A leucine at the end of a helix, with an aspartate and an arginine nearby, marked the site on a VOC domain-containing protein against which an antibody Fv was designed. All structures, and every verdict on whether a change strengthened, weakened or preserved binding, came from computation rather than measurement.

Target sequence: MIGQLHSVVIDAPDAYALATFYADLLGMEVSKGSPGDDWVVVTGQGYRLAFQQAPDLRPPDWPDRERPQQFHLDVRVADIGEAEPKALALGARKLPGGGGDFRVYADPVGHPFCLVWDAA

Starting design: VH: QVQLVQSGAEVKKPGASVKVSCKAFGYTFTDYTIHWVRQAPGQGLEWVGWIVPSVDFKRYAQKFQGRVTMTRDTSISTAYMELSRLRSDDTAVYYCARSPIESFHILDSWGQGTMVTVSS VL: DIQMTQSPSSVSASVGDRVTIACQASQYINYYLNWYQQRPGKAPQLLIYATDNLESGVPSRFSGSGSGTDFTLTINSLQPEDFATYYCQQQVTANLTFGGGTKLEIK

A model of the two together, with the target as the first chain:
Amino acid sequence: MIGQLHSVVIDAPDAYALATFYADLLGMEVSKGSPGDDWVVVTGQGYRLAFQQAPDLRPPDWPDRERPQQFHLDVRVADIGEAEPKALALGARKLPGGGGDFRVYADPVGHPFCLVWDAA
Amino acid sequence: QVQLVQSGAEVKKPGASVKVSCKAFGYTFTDYTIHWVRQAPGQGLEWVGWIVPSVDFKRYAQKFQGRVTMTRDTSISTAYMELSRLRSDDTAVYYCARSPIESFHILDSWGQGTMVTVSS
Amino acid sequence: DIQMTQSPSSVSASVGDRVTIACQASQYINYYLNWYQQRPGKAPQLLIYATDNLESGVPSRFSGSGSGTDFTLTINSLQPEDFATYYCQQQVTANLTFGGGTKLEIK
Repeated sequence: MIGQLHSVVIDAPDAYALATFYADLLGMEVSKGSPGDDWVVVTGQGYRLAFQQAPDLRPPDWPDRERPQQFHLDVRVADIGEAEPKALALGARKLPGGGGDFRVYADPVGHPFCLVWDAA
Repeated sequence: QVQLVQSGAEVKKPGASVKVSCKAFGYTFTDYTIHWVRQAPGQGLEWVGWIVPSVDFKRYAQKFQGRVTMTRDTSISTAYMELSRLRSDDTAVYYCARSPIESFHILDSWGQGTMVTVSS
Repeated sequence: DIQMTQSPSSVSASVGDRVTIACQASQYINYYLNWYQQRPGKAPQLLIYATDNLESGVPSRFSGSGSGTDFTLTINSLQPEDFATYYCQQQVTANLTFGGGTKLEIK
């Protein structure tokens, strides 16, 4: 073992704005950073997410392949019928794809992520 | 035809509470977020908060935290906004407006407004 | 919250004029900006959504443009019914914010 996972870092044109989206989505807290900062940290549940300012970010083309995603988050939910309206109200947008136990969304800056649940 | 019909004008004394209703017609109430927006005489628009009726999920502007409560009754397609500890600068027209859950924060239909006057 | 600054706060113009109204966000909002029209004594009405999409029933003399932080509403060939107050609104964050409004008056 060389090291431990410290955080996942996500690019955003506005680091604070995207950080608040994920803090609300995940029930976590902005633990470092303020509006306008180029580095914002969200912590909770034993996880650490960081948000790095990227003014020139070009979001992935889901599901197209000209700008494919490289990574995405899977967000486990207990009840998709309860979770989806809340995620959309926070600023997520529904994307094509999905299956019997997951659905695909864009965050406010266009990064794909999934809501996932346990199916029978 | 889509219509949001609000309760009638209210005159209140400082320190009282007011509850404004917003009844929806001509669409599926639970497919839309309901926003509340107020306008003091001669002033601009001020967002108060929103509620997602399908899941009773809500967000209030910081200025109104602790004084506003938004509720709904999906069986009669009605949203409510209650503002407590009223003061003279709460005198305004209070509008409800809807936004499709899948079309983030686009206020595509508005109620007629409810005048709330706070005077001693 | 994202601050929305509209300019000018008021404009005097004549029927047939071309008018431009500016809206500036304090932070990057991509193209997530809506415009509303409020005629005197009436509720606001959606005019343009997502920068440049006209709502159904809105005349083609209205157009929107911009991206990032700087946005413009343009009215070509003003009509008597266009004398109203116009508001921009960002749709990026869960908390909505409106511009201060631009009142368009008859010269």

Binder residues are labelled HC (heavy chain) or LC (light chain) and numbered sequentially along each chain. At the start, HC Trp50, Val55, Phe57, Ile101 and Phe104 covered the target from Glu82 to Gly91, a mostly helical stretch, and LC Ala94 rested on the leucine, target Leu90. HC Arg59 formed a salt bridge with target Asp24, and LC Tyr32 hydrogen-bonded to target Arg93. LC Gln27 and Tyr28 met target loop residues Asp14 and Pro13, respectively. Each step was made from, and compared with, the best design so far, called the template.

Step 1 combined HC Ser103Thr and HC Phe104His, a pair expected to come out about level with the template if tested. In CDR-H3, the threonine grazed target Arg93, where serine had made no steady contact. The phenylalanine had lain against target Ala89, Leu90 and Gly91, whereas histidine met Leu88, Gly91 and Arg93, hydrogen-bonding to Arg93 and the Leu88 backbone. Polar gains may have offset lost hydrophobic contact, and the template was kept.

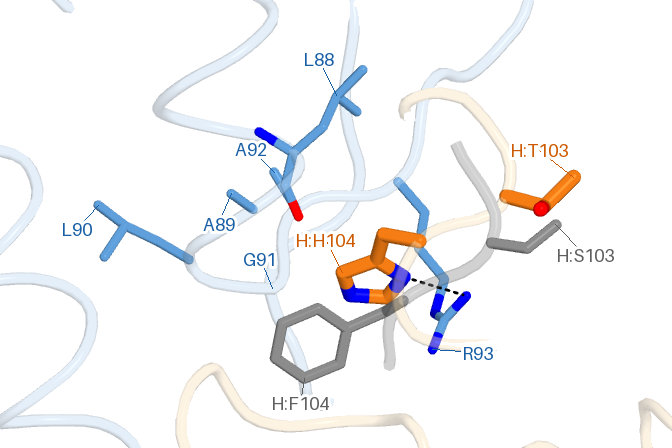
HC Ser103Thr and Phe104His beside target Leu88 to Arg93, with old side chains gray, new ones orange and target residues blue. Only one of the repeated predictions is pictured each time, with dashes for its possible hydrogen bonds; the text follows the consensus of the predictions, so the two can differ.

In step 2, LC Val92Phe was annotated as affinity-enhancing in the prediction. The CDR-L3 valine had scarcely reached target Pro108, but phenylalanine settled against Ala17, Pro108 and Val109. The larger ring apparently covered a nonpolar patch that valine was too short to use. This variant became the template.

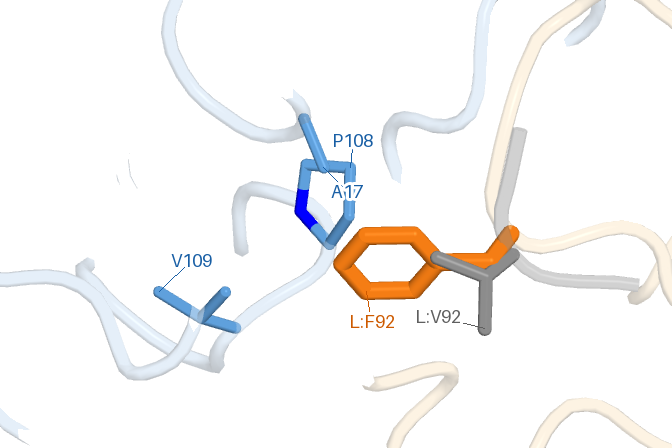
LC Val92Phe with target Ala17, Pro108 and Val109.

In step 3, the HC Glu102Asp variant's affinity was estimated to be close to the template's. The CDR-H3 glutamate, initially near the like-charged target Glu84, by now formed a salt bridge with target Lys94, while the shorter aspartate only brushed Leu88. The bridge therefore seemed to contribute little. Glutamate was retained.

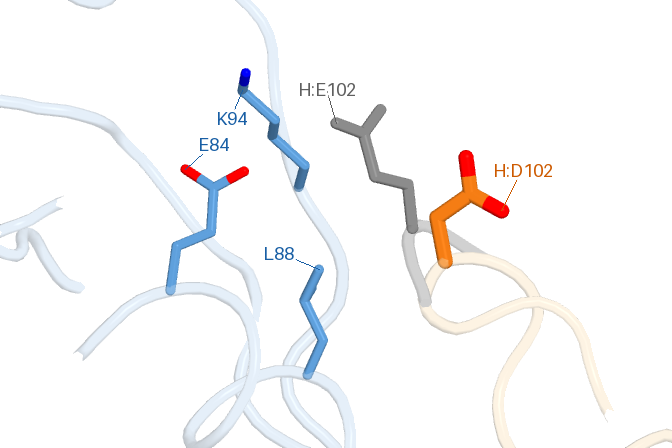
HC Glu102Asp with target Glu84, Leu88 and Lys94.

The step 4 variant, HC Phe57Tyr with HC Phe104Ser, probably bound more strongly, as modelled. In CDR-H2, phenylalanine had contacted target Lys86 and Leu90, and tyrosine kept Lys86. HC Phe104, by then leaning on target Arg93, gave way to a serine with no steady partner. These contacts did not explain the gain, and this step alone could not assign it to either change. Both were carried forward.

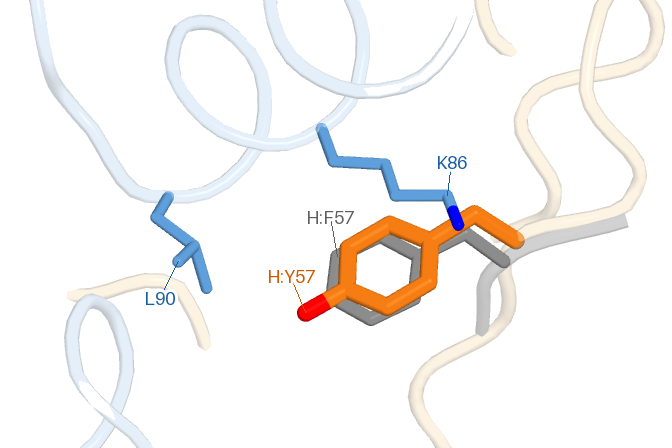
HC Phe57Tyr with target Lys86 and Leu90.

Step 5 paired HC Val55Tyr with HC His105Met and was predicted to fall far behind the template if tested. HC Val55 had fitted against target Glu82, Pro85 and Lys86, while HC His105 had touched target Ala89 and hydrogen-bonded to its backbone. The variant could not be placed reliably on the target and was discarded. Tyrosine may have crowded the helix, and methionine's side chain could not donate the hydrogen bond, but their effects were not separated.

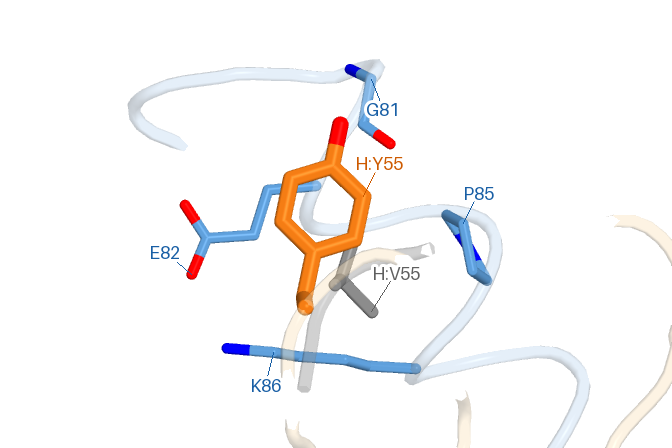
HC Val55Tyr with target Gly81, Glu82, Pro85 and Lys86.

For HC Arg59Ile with LC Phe92Ala, in step 6, the computed annotation was strongly affinity-reducing. Isoleucine removed the charge that had paired with target Asp24, and alanine removed the ring that had covered target Ala17, Pro108 and Val109. Either loss could have been responsible. No dependable bound structure emerged, and the template stood.

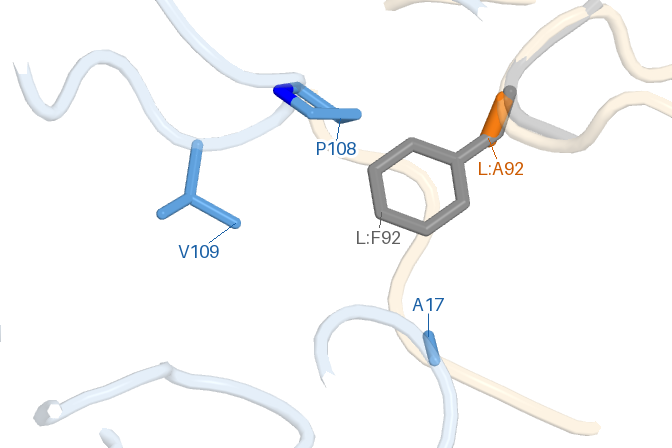
LC Phe92Ala with target Ala17, Pro108 and Val109.

With HC Tyr57Gln and LC Tyr28Ile, in step 7, affinity was estimated to be far lower than the template's. The HC tyrosine had rested on target Lys86 and the LC tyrosine on target Pro13. Aromatic faces suit both a lysine's hydrocarbon stem and a proline ring, so either replacement may have cost useful packing. The variant's binding position remained uncertain, and neither change was kept.

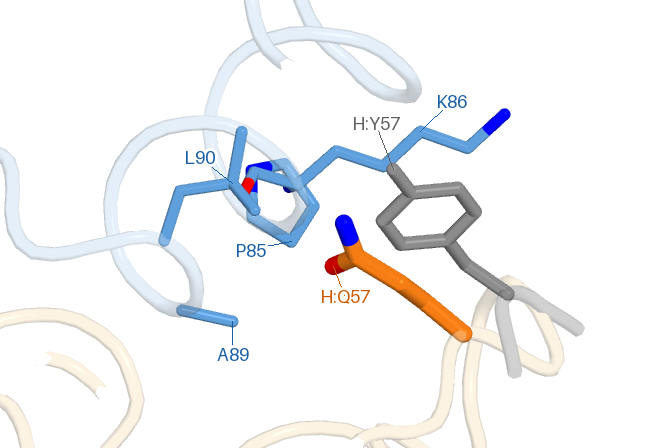
HC Tyr57Gln with target Pro85, Lys86, Ala89 and Leu90.

The step 8 variant, HC Ile101Tyr with LC Asn30Trp, probably bound less strongly, according to the prediction. Tyrosine met target Pro85 and Leu88 as isoleucine had, and the CDR-L1 tryptophan reached target Pro13 and Pro59, whereas asparagine had only skimmed Pro108. Elsewhere, LC Gln27 gained contact with target Asp14 and LC Tyr32 hydrogen-bonded to the target Pro108 backbone, but HC His105 lost its packing against target Ala89. The added bulk may have shifted the Fv on the helix, and the pair was dropped.

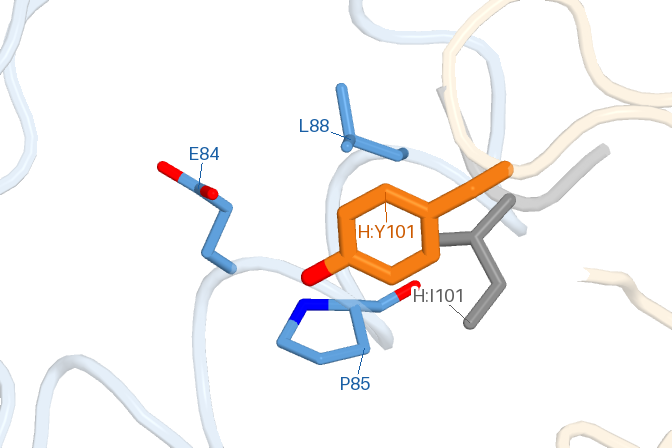
HC Ile101Tyr with target Glu84, Pro85 and Leu88.

Step 9 introduced HC Tyr57Glu and HC Arg59Tyr, which in a test would be expected to trail the template by a wide margin. Both the ring against target Lys86 and the salt bridge to target Asp24 were removed, and no convincing complex was obtained. Glutamate might in principle have paired with the lysine, but nothing suggested that it compensated. The template was unchanged.

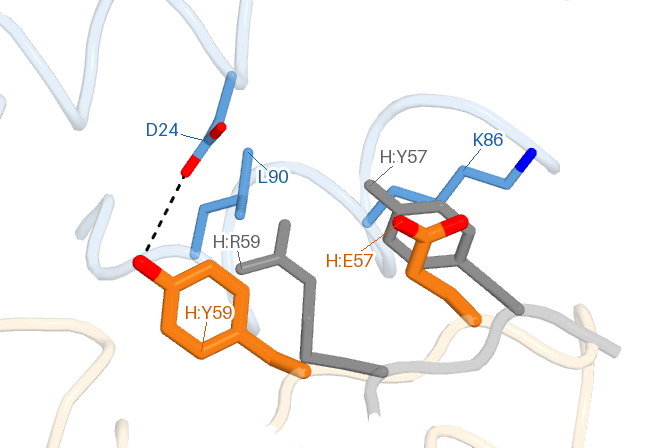
HC Tyr57Glu and Arg59Tyr with target Asp24, Lys86 and Leu90.

In step 10, the reversion HC Tyr57Phe received a computed annotation of roughly affinity-neutral. Phenylalanine touched target Ala89 and Leu90 as well as Lys86, the tyrosine's partner. The hydroxyl thus appeared dispensable, which pointed to HC Phe104Ser as the likelier source of the gain in step 4. Tyrosine stayed in the template.

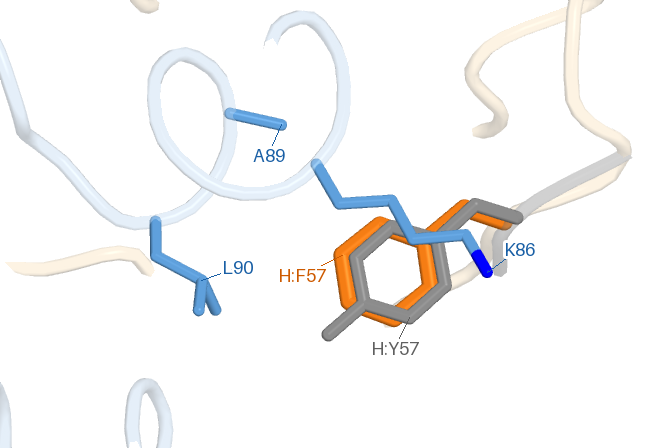
HC Tyr57Phe with target Lys86, Ala89 and Leu90.

In step 11, the LC Ala94Met variant's affinity was estimated to be far below the template's. Methionine kept alanine's contact with target Leu90 and extended to Phe21, so lost contacts did not account for the result. This part of CDR-L3 may have sat too close to the target to house a long side chain without strain. Alanine was retained.

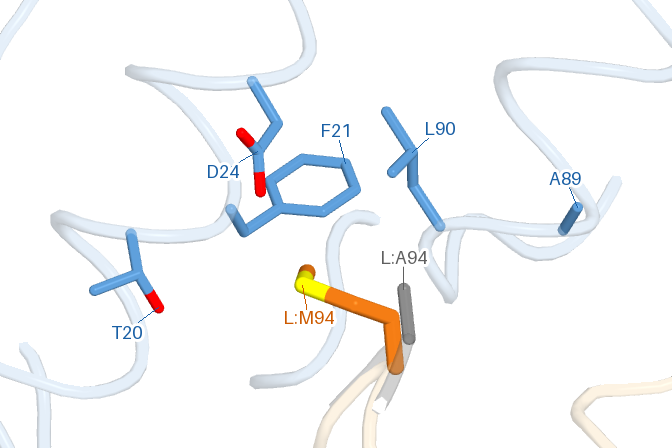
LC Ala94Met with target Thr20, Phe21, Asp24, Ala89 and Leu90.

The LC Tyr28Arg variant of step 12 probably bound more weakly, as computed. Tyrosine had lain on target Pro13, whereas arginine made only glancing contact with target Pro55, and LC Phe92 also lost touch with target Ala17 and Val109. The ring on the proline may therefore have helped to seat the neighbouring CDR-L3. The change was not adopted.

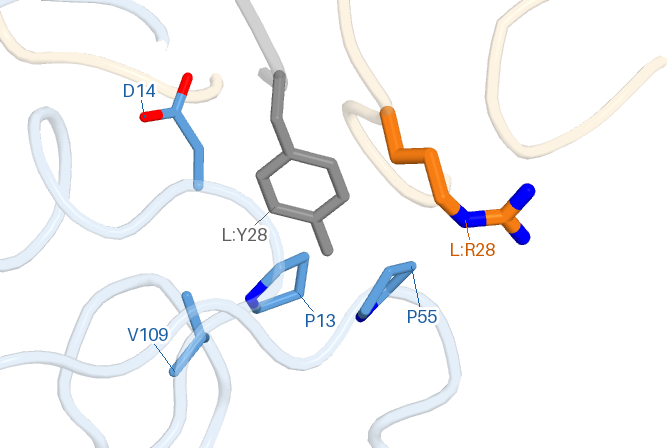
LC Tyr28Arg with target Pro13, Asp14, Pro55 and Val109.

Step 13 joined LC Gln27Arg to LC Gln91Asn, a pair predicted to come out ahead of the template if tested. LC Gln27 had lightly touched target Asp14 and Ala17, while arginine lay against Asp14 and formed a salt bridge with it. Neither residue at LC position 91 made steady target contact. The new charge pair was the more plausible cause, although an indirect effect of the asparagine was not excluded. Both changes entered the template.

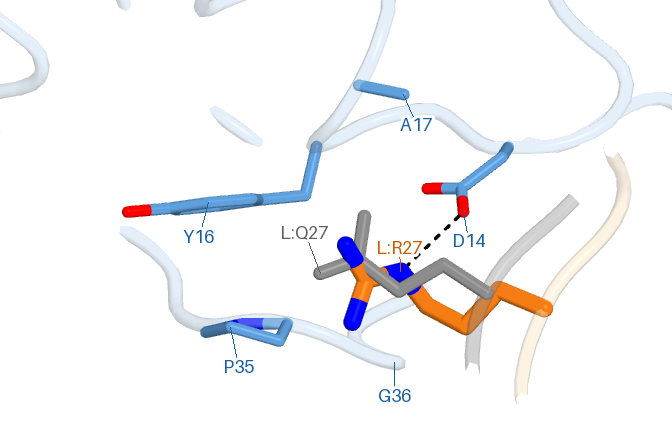
LC Gln27Arg with target Asp14, Tyr16, Ala17, Pro35 and Gly36.

In step 14, HC Tyr57Trp with HC Ser104Arg was annotated as sharply reducing predicted affinity. Tryptophan added target Ala89 to the Lys86 and Leu90 contacts that tyrosine made in this template. The serine had by now been hydrogen-bonding to the target Leu88 backbone, whereas arginine bonded to the Gly91 backbone and pressed against Gly91 and Pro108. LC Tyr32 also lost its hydrogen bond to target Arg93. Excess bulk at either position, or a positive charge near Arg93, may have disturbed the fit, and the template was kept.

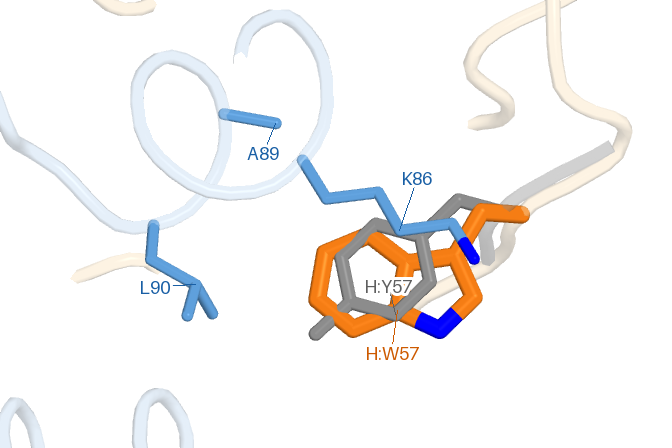
HC Tyr57Trp with target Lys86, Ala89 and Leu90.

For LC Tyr31Trp with LC Thr93Ile, in step 15, affinity was estimated to be near the template's. Tryptophan gave up the tyrosine's marginal contact with target Arg93, and isoleucine grazed target Ala17 just as threonine had. Both positions seemed too peripheral for extra hydrophobic surface to matter, and neither change was carried forward.

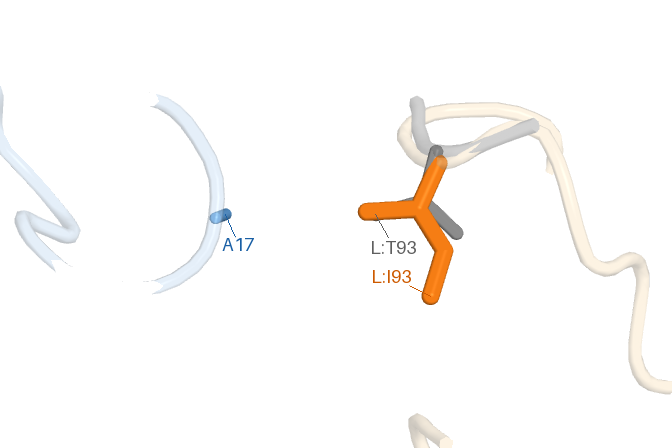
LC Thr93Ile with target Ala17.

The best design overall was that of step 13, carrying HC Phe57Tyr and Phe104Ser with LC Gln27Arg, Gln91Asn and Val92Phe. It was predicted to bind far better than the starting design, with a confidently modelled interface.

Final design: VH: QVQLVQSGAEVKKPGASVKVSCKAFGYTFTDYTIHWVRQAPGQGLEWVGWIVPSVDYKRYAQKFQGRVTMTRDTSISTAYMELSRLRSDDTAVYYCARSPIESSHILDSWGQGTMVTVSS VL: DIQMTQSPSSVSASVGDRVTIACQASRYINYYLNWYQQRPGKAPQLLIYATDNLESGVPSRFSGSGSGTDFTLTINSLQPEDFATYYCQQNFTANLTFGGGTKLEIK

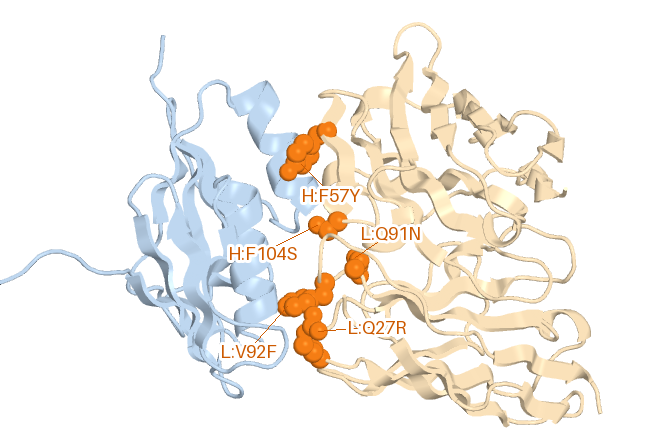
The whole final complex, with the target pale blue, the binder pale orange and side chains that differ from the start as orange spheres.

Overall, the predictions favored a close fit along the target helix from Glu82 to Leu90. This came from HC Trp50, the aliphatic HC Val55 and Ile101, phenylalanine or tyrosine at HC position 57, and the small LC Ala94, with HC Ser104 and His105 hydrogen-bonding to the target backbone at Leu88 and Ala89. Beside the helix, they favored aromatic rings on the target's prolines, with LC Tyr28 on Pro13 and LC Phe92 on Pro108 and Val109. The preferred design also gave the target's charged residues partners, namely HC Arg59 for Asp24, LC Arg27 for Asp14 and LC Tyr32 for Arg93.

The clearest things to avoid were a long side chain such as methionine at LC position 94 and the exchange of the LC Tyr28 ring for arginine. Larger residues at HC positions 55, 57, 101 and 104 or LC position 30 were disfavored only in paired changes, as was losing HC Arg59, HC His105 or the ring at HC position 57, so their individual costs remained uncertain. Added bulk was predicted to help where it reached an underused nonpolar patch, but extra contact alone did not make a better design.